Q: Which surface of the target does this binder cover? The target is a rhodanese domain-containing protein from Clostridiaceae, and the binder is a nanobody.
Target: MIMNNSKVKNITSTEAKDLIHENSDTIILDVRTKGEYLSGHIPGAKLASLNLLPDDIDDFEEYKNKPIIIYCASGVRSKTAVNILLENGFSDIHHLYKGFSSWNFDIEK
Starting binder: DVQLQASGGGSVQAGGSLRLSCVASQNISDFFSMGWYRQVPGSQRERVALIGNRKISYAGSVEGRFTISRDNAKNSIYLQMNNLKPEDSAVYYCRAFAEIFYWGQGTQVTVSS

In silico complex, binder last:
Amino acid sequence: MIMNNSKVKNITSTEAKDLIHENSDTIILDVRTKGEYLSGHIPGAKLASLNLLPDDIDDFEEYKNKPIIIYCASGVRSKTAVNILLENGFSDIHHLYKGFSSWNFDIEK
Amino acid sequence: DVQLQASGGGSVQAGGSLRLSCVASQNISDFFSMGWYRQVPGSQRERVALIGNRKISYAGSVEGRFTISRDNAKNSIYLQMNNLKPEDSAVYYCRAFAEIFYWGQGTQVTVSS
Repeated sequence: MIMNNSKVKNITSTEAKDLIHENSDTIILDVRTKGEYLSGHIPGAKLASLNLLPDDIDDFEEYKNKPIIIYCASGVRSKTAVNILLENGFSDIHHLYKGFSSWNFDIEK
Repeated sequence: DVQLQASGGGSVQAGGSLRLSCVASQNISDFFSMGWYRQVPGSQRERVALIGNRKISYAGSVEGRFTISRDNAKNSIYLQMNNLKPEDSAVYYCRAFAEIFYWGQGTQVTVSS
């Protein structure tokens, strides 16, 4: 099902970097495995591994109305995670649709 | 290739009970979650109940009346629906989640006053 664009936008790595720089409220969710996260992630990203997200989604309730950047390695896992966020009332979702593979800026470990 | 087969729908008077079953074609312990969703014509599918690895959750409108359960040996989840109301009438769908979503075909539940 195609969700209307008011809640979800597909963004590039440059757009993600600009959003992070321009809005200090931006939350970044990395839905990859813990091992992938520890090997390198977008600076400031919070680990929200997809396999645990159905159980753990309530931990992110306070971010429901904030700009959320959500990503995985290549966009496949994070597309599913977007749907989980929508089901749980998140309203400003920015999907880095080419994933961490497209991230060509600073990395945090 | 995951296949889900939902069954157990039917017609019942308000106050009655039904039990839905969903059988998966593979070991359900491999899924990150399974759940039941429902849809009336013209509306989005809404979550009814979800069973994850550590947590069960329910829509507020069914809490206390519906119970989701899992039987790994039978590769099945169930939805026990008690004290049914006309507003519970819908097509009920089983969903499994393992990196992507898998959906079963729906089973109709009709509750008459």

A: It covers two neighbouring patches. One, Leu50 to Asp58, begins with greasy and neutral residues and ends in acidic ones: Asp55, Asp56 and Asp58. The other, Val76 to Asn88, offers Arg77, Thr80, Asn83, Ile84 and Glu87. In the binder, CDR1 residues Phe32 and Ser33 rest on the first patch, and CDR2 residues Asn53, Arg54 and Lys55 hold its acidic end. CDR3 lies mostly on the second, with Arg95 paired to Glu87. Both chains are numbered straight along the sequences shown. The structures and the outcomes discussed here are all computed; none comes from a binding experiment.

Q: Take Gly52Glu first. Gly52, in CDR2, only grazes the target's Asp55. Does the edit give the target a stronger partner than the parent, the best design so far?

A: No, a weaker one is predicted. The model can't place Glu52 reliably, so its contacts can't be read. The likely problem is a bulky side chain where glycine has none, and its negative charge near Asp55 can't help. The parent stays.

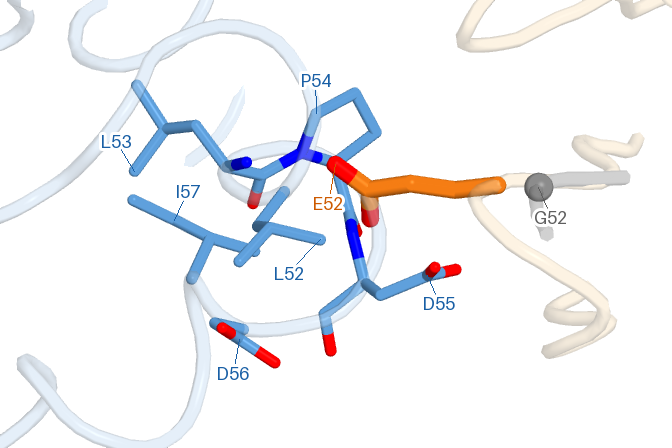
Gly52Glu laid onto the parent's pose, with the old residue gray, the new side chain orange and the target's Leu52 to Ile57 blue. These views use one predicted model apiece and draw its polar contacts as dashes; the description keeps to bonds found in a majority of the models.

Q: And Gly52His, at the same spot beside Asp55? Does that mutant show enhanced affinity over the parent?

A: No, the predicted affinity is greatly diminished. His52 has no dependable placement either. Histidine isn't acidic, so charge can't be the whole story; added bulk fits both results. The parent is unchanged.

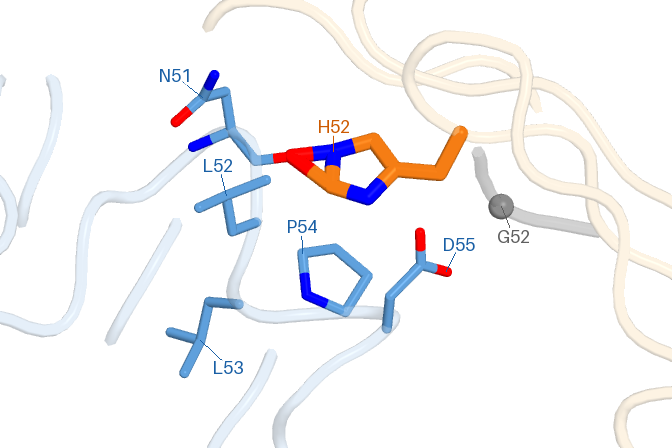
Gly52His beside the target's Asn51 to Asp55.

Q: Next is Phe101Tyr in CDR3. Phe101 lies against the target's Thr80 and Asn83. Is the edit bad news for binding?

A: Yes, it's predicted to be bad news. The ring remains but gains a polar hydroxyl, and Tyr101 has no trustworthy position. Perhaps that hydroxyl is poorly accommodated here. Phe101 stays.

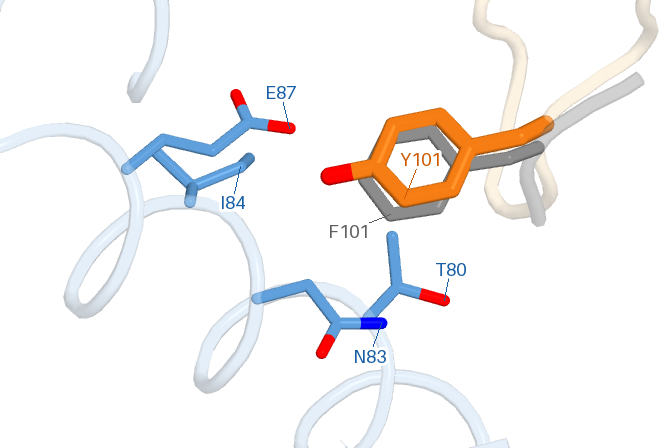
Phe101Tyr near the target's Thr80, Asn83, Ile84 and Glu87.

Q: Consider Arg95Tyr + Phe97Tyr, both in CDR3. Arg95 forms a salt bridge with the target's Glu87, while Phe97 sits among Leu50, Pro54, Thr80 and Ile84. Is this mutant a stronger partner than the parent?

A: No, a weaker one, by the prediction. Neither tyrosine is placed with confidence. Tyr95 has no positive charge to offer Glu87, which probably costs something, but the edits come together and their shares can't be separated. Neither is kept.

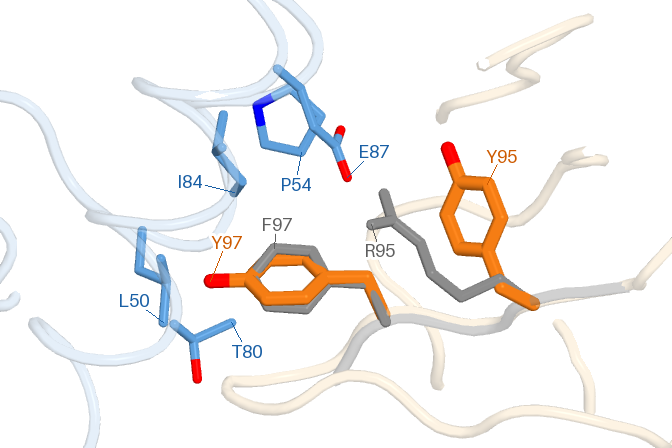
Arg95Tyr and Phe97Tyr laid onto the parent's pose, with the target's Leu50, Pro54, Thr80, Ile84 and Glu87.

Q: Does Ile100Gln, also in CDR3, enhance affinity over the parent? Ile100 makes only slight contact with the target's Thr80.

A: No, the predicted affinity is comparable. Gln100 touches Thr80 just as lightly, and nearby Glu99 now also reaches Leu50. A side chain with so little contact probably has little to lose by turning polar. The parent carries on without the edit.

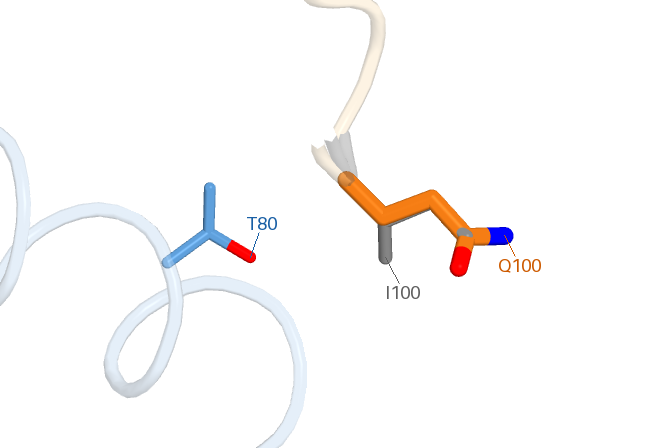
Ile100Gln beside the target's Thr80.

Q: Now Phe32Tyr + Ser57Lys. Phe32, in CDR1, lies on the target's Leu50 and Asn51; Ser57, in CDR2, has no steady contact. Is the pair bad news for binding?

A: No, it's good news: the predicted gain is large. Tyr32 keeps Phe32's contacts, Lys57 forms a salt bridge with Asp58, and the binder's Arg47 now pairs with Glu87. Added positive charge facing an acidic patch is a plausible reason, though the edits aren't tested apart. Both are carried forward, and this mutant is the new parent.

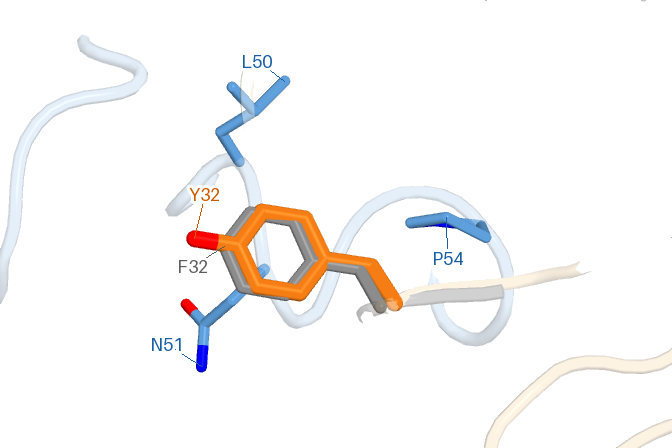
Phe32Tyr over the target's Leu50, Asn51 and Pro54.

Q: From that parent, take Tyr32Asn + Phe101Trp. Tyr32 covers the target's Leu50 and Asn51, and Phe101 covers Thr80 and Asn83. Does this give a stronger partner?

A: No, a much weaker one is predicted. Neither new side chain has a settled position. Asn32 gives up the aromatic ring over Leu50, and Trp101 is bulkier than phenylalanine; either could be harmful, and the result doesn't say which. The parent stays.

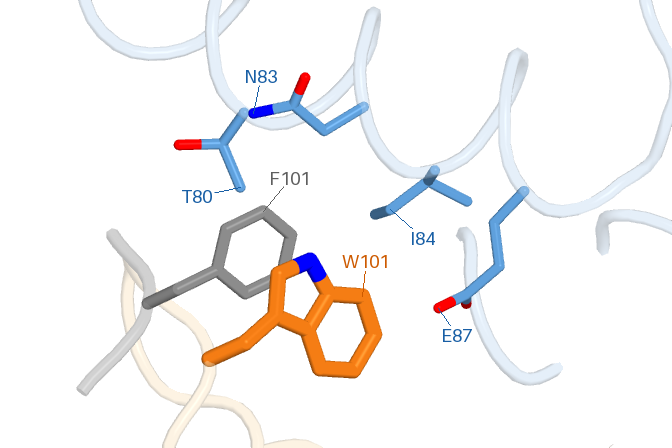
Phe101Trp near the target's Thr80, Asn83, Ile84 and Glu87.

Q: Gly52Glu comes up again, now in the new parent. Gly52 still just brushes the target's Asp55. Is affinity enhanced this time?

A: No, it's predicted to be far lower. Glu52 again can't be positioned reliably. The crowding inferred earlier would apply here too, and the extra positive charge at Lys57 doesn't rescue the edit. Gly52 remains.

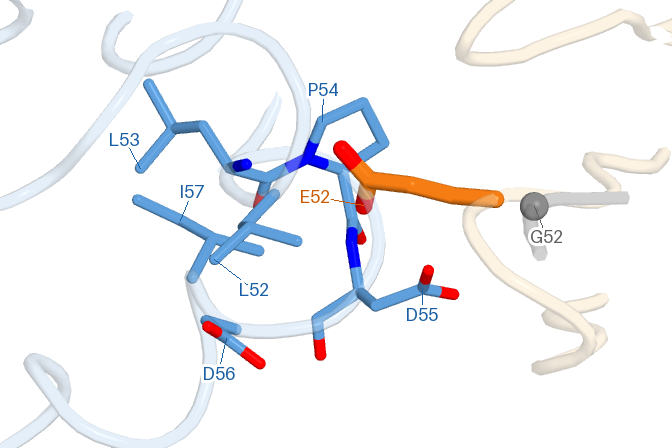
Gly52Glu laid onto the new parent's pose, with the target's Leu52 to Ile57.

Q: Is Arg54Tyr + Phe101Leu bad news? Arg54, in CDR2, lies on the target's Asp55, bonds to it through its backbone and forms a salt bridge with Asp56. Phe101 still rests on Thr80 and Asn83.

A: Yes, binding is predicted to be weaker. Tyr54 keeps the Asp55 contacts but loses the salt bridge, and Lys55 loses its own with Asp58. New hydrogen bonds from Asn53 and Lys57 to the target's backbone don't make up for this. Leu101 keeps Phe101's contacts. The missing charge at 54 is a likely cause, but this mutant alone can't settle it. Neither edit is kept.

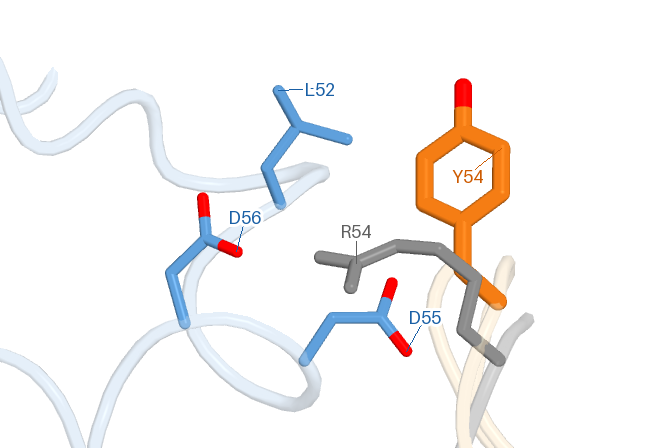
Arg54Tyr beside the target's Leu52, Asp55 and Asp56.

Q: Then what of Phe101Leu by itself, with Arg54 intact? Does it make a stronger partner than the parent?

A: Yes, a stronger one is predicted. Leu101 still covers Thr80 and Asn83. Tyr32 now also meets Pro54, and Arg54 pairs with Asp55 as well as Asp56, though Lys55 loses its bridge to Asp58. A smaller, wholly apolar side chain seems to suit this spot. Since Phe101Leu helps alone, Arg54Tyr looks like the harmful half of the previous pair. Leu101 goes into the new parent.

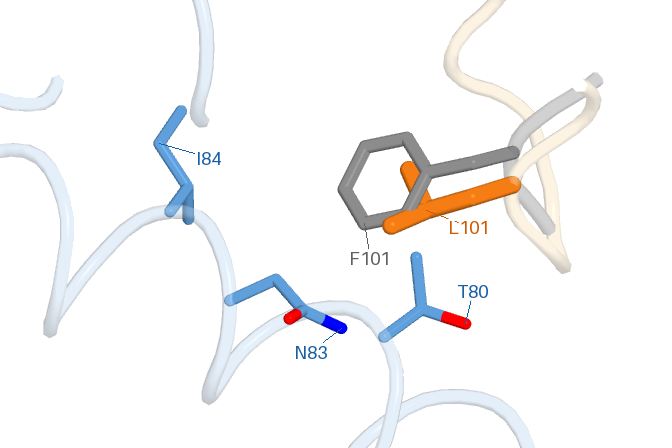
Phe101Leu against the target's Thr80, Asn83 and Ile84.

Q: Does Tyr32Leu + Ser33Arg, both in CDR1, enhance affinity? Tyr32 now touches the target's Leu50, Asn51 and Pro54, and Ser33 sits on Pro54.

A: No, the predicted affinity is much reduced. Both new residues lack a credible placement. Leu32 is greasy but not aromatic, and Arg33 brings length and charge to a small residue's place. Either may be at fault. The parent is unchanged.

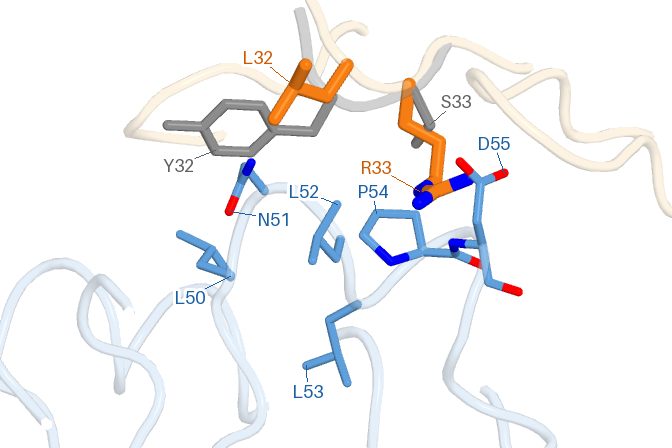
Tyr32Leu and Ser33Arg laid onto the parent's pose, with the target's Leu50 to Asp55.

Q: Is Glu99Trp + Leu101Ile bad news? Glu99, in CDR3, lies along the target's Arg77, and its backbone bonds to Thr80. Leu101 touches Thr80 and Asn83.

A: Yes, a weaker binder is predicted. Trp99 and Ile101 keep those contacts, but Phe97 no longer reaches Leu50. Trp99 also lacks the negative charge that glutamate holds near Arg77, a possible cost. The blame can't be divided, and neither edit is kept.

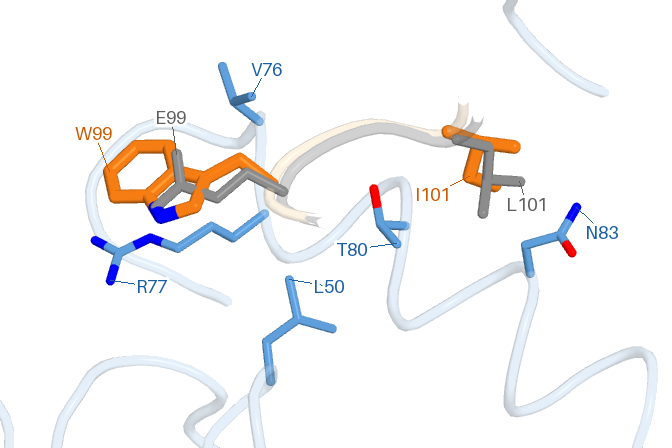
Glu99Trp and Leu101Ile near the target's Leu50, Val76, Arg77, Thr80 and Asn83.

Q: Arg54Lys keeps a positive charge in CDR2. Arg54 has salt bridges to the target's Asp55 and Asp56, besides its backbone bond to Asp55. Is the mutant a stronger partner?

A: No, a far weaker one is predicted. Lys54 still lies on Asp55 and keeps the backbone bond, but both salt bridges go. Lys57 gains a hydrogen bond to Asn88, which doesn't compensate. Charge alone seems insufficient; arginine's broader charged group probably matters. Arg54 stays.

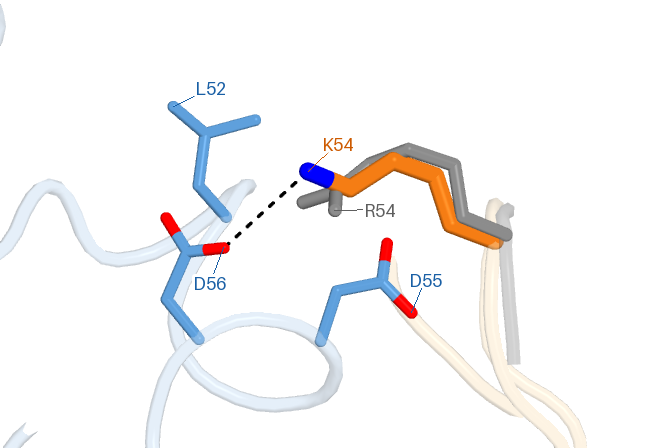
Arg54Lys beside the target's Leu52, Asp55 and Asp56.

Q: Does Gly52Asp, with a shorter acid than glutamate next to the target's Asp55, enhance affinity over the parent?

A: No, it's predicted to diminish it greatly. Asp52 has no reliable placement. Even this smaller side chain fails, which again fits a site with no room to spare. Glycine is retained.

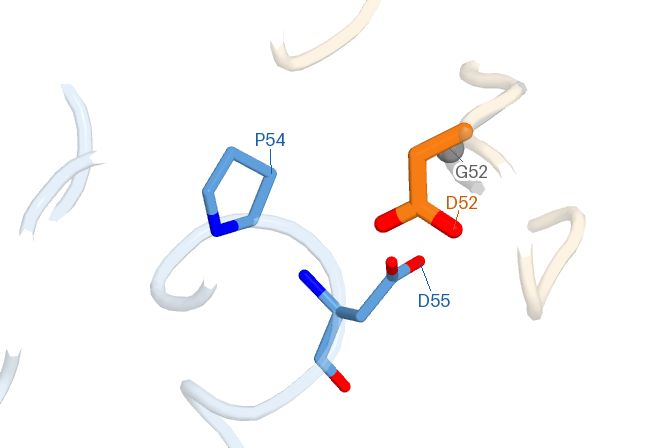
Gly52Asp laid onto the parent's pose, with the target's Pro54 and Asp55.

Q: Is Glu99Asp bad news? It keeps the acid that lies near the target's Arg77 but shortens it.

A: Yes, very bad news, by the prediction. Asp99 only skims Thr80: the Arg77 contact and the backbone bond to Thr80 are both gone, and Tyr32 loses Pro54. The shorter side chain probably falls short of Arg77. The parent keeps Glu99.

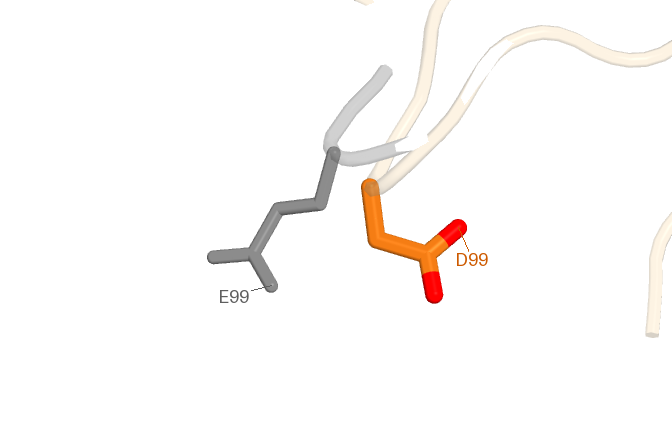
Glu99Asp, with the parent binder laid onto the mutant's pose and no target residue near enough to be drawn.

Q: Take Ser33Val + Arg54Asn. Ser33 rests on the target's Pro54, and Arg54 holds Asp55 and Asp56. Does the pair make a stronger partner?

A: No, a much weaker one is expected. Neither new residue is confidently placed. Asn54 has no charge for the two aspartates, a likely loss, but the part played by Val33 is unknown. Both edits are dropped.

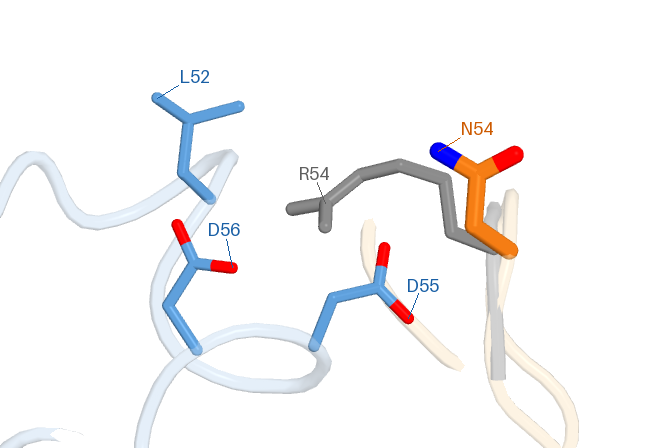
Arg54Asn laid onto the parent's pose, with the target's Leu52, Asp55 and Asp56.

Q: Does Phe97Leu in CDR3 enhance affinity? Phe97 touches the target's Leu50, Pro54, Thr80 and Ile84.

A: Yes, the predicted affinity is enhanced. Yet Leu97 touches only Thr80 and Ile84, so the contacts don't explain the gain. Perhaps a smaller greasy side chain simply fits more easily. Leu97 is carried forward in a new parent.

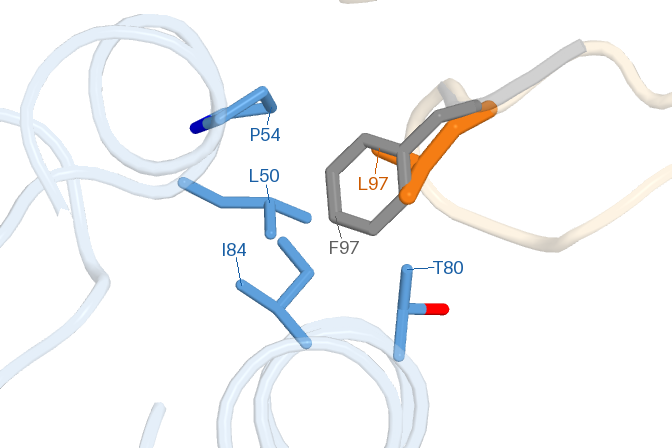
Phe97Leu among the target's Leu50, Pro54, Thr80 and Ile84.

Q: Is Tyr32Arg bad news for that parent? Tyr32 lies on the target's Leu50 and Asn51.

A: Yes, the predicted loss is large. Arg32 can't be placed with confidence. It trades an aromatic ring for a charged chain over greasy Leu50, a poor exchange on plain chemistry. Tyr32 stays.

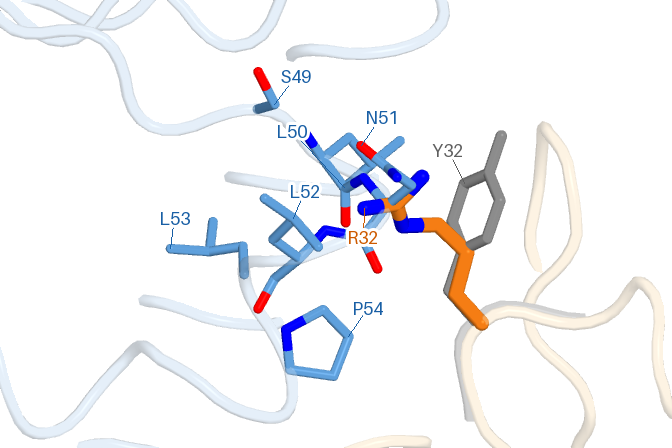
Tyr32Arg laid onto the parent's pose, with the target's Ser49 to Pro54.

Q: And Leu97Lys, where leucine meets the target's Thr80 and Ile84? Is that a stronger partner?

A: No, a far weaker one is predicted. Lys97 has no dependable position, and a charged group is likely to be unwelcome beside Ile84. The parent keeps Leu97.

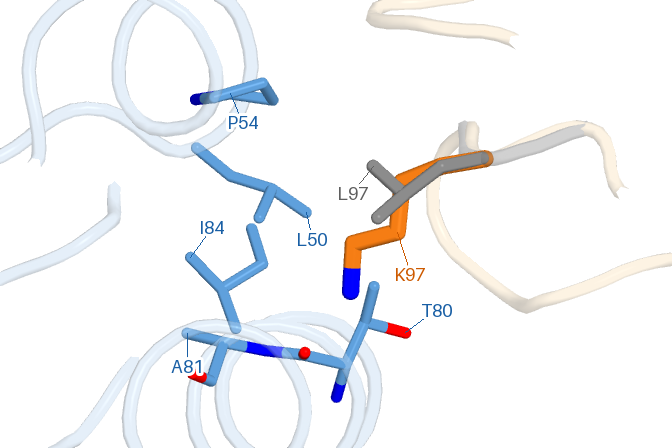
Leu97Lys laid onto the parent's pose, with the target's Leu50, Pro54, Thr80, Ala81 and Ile84.

Q: Which design do the predictions leave on top?

A: The one carrying Phe32Tyr, Ser57Lys, Phe97Leu and Phe101Leu. It's predicted to bind far better than the starting binder, with a confidently modelled interface.
Final binder: DVQLQASGGGSVQAGGSLRLSCVASQNISDFYSMGWYRQVPGSQRERVALIGNRKIKYAGSVEGRFTISRDNAKNSIYLQMNNLKPEDSAVYYCRALAEILYWGQGTQVTVSS

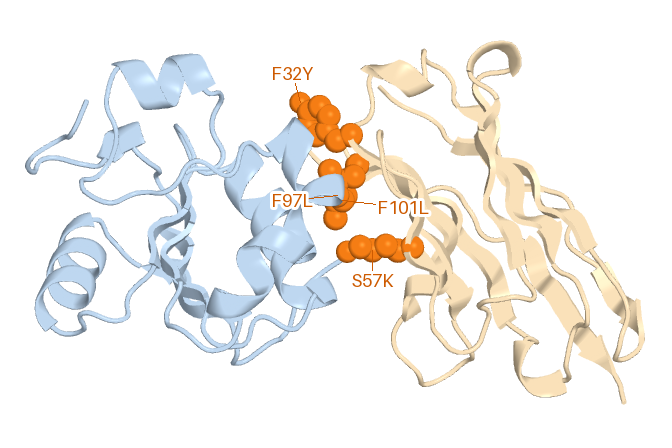
The whole final complex, with the target pale blue, the binder pale orange and the side chains that differ from the start as orange spheres.

Q: So what does this target want from a binder?

A: At the acidic end, the predictions favor arginine at 54, since lysine fails alone and tyrosine appears to be harmful. Lys57 looks useful opposite Asp58, though it arrives together with Tyr32. Position 52 should stay glycine: Glu, His and Asp all lose.

Over Leu50 and Asn51, they favor an aromatic residue at 32. Arginine there fails alone, and asparagine and leucine fail in pairs. Small Ser33 is worth keeping, but its replacements are never tested alone.

Against the second patch, leucine is favored at 97 and 101. Avoid lysine at 97 and tyrosine at 101; isoleucine at 101 is unresolved. Keep Glu99 at its full length near Arg77, and keep Arg95 for Glu87, though that advice rests on one paired mutant. Position 100 appears tolerant, so it offers little to gain.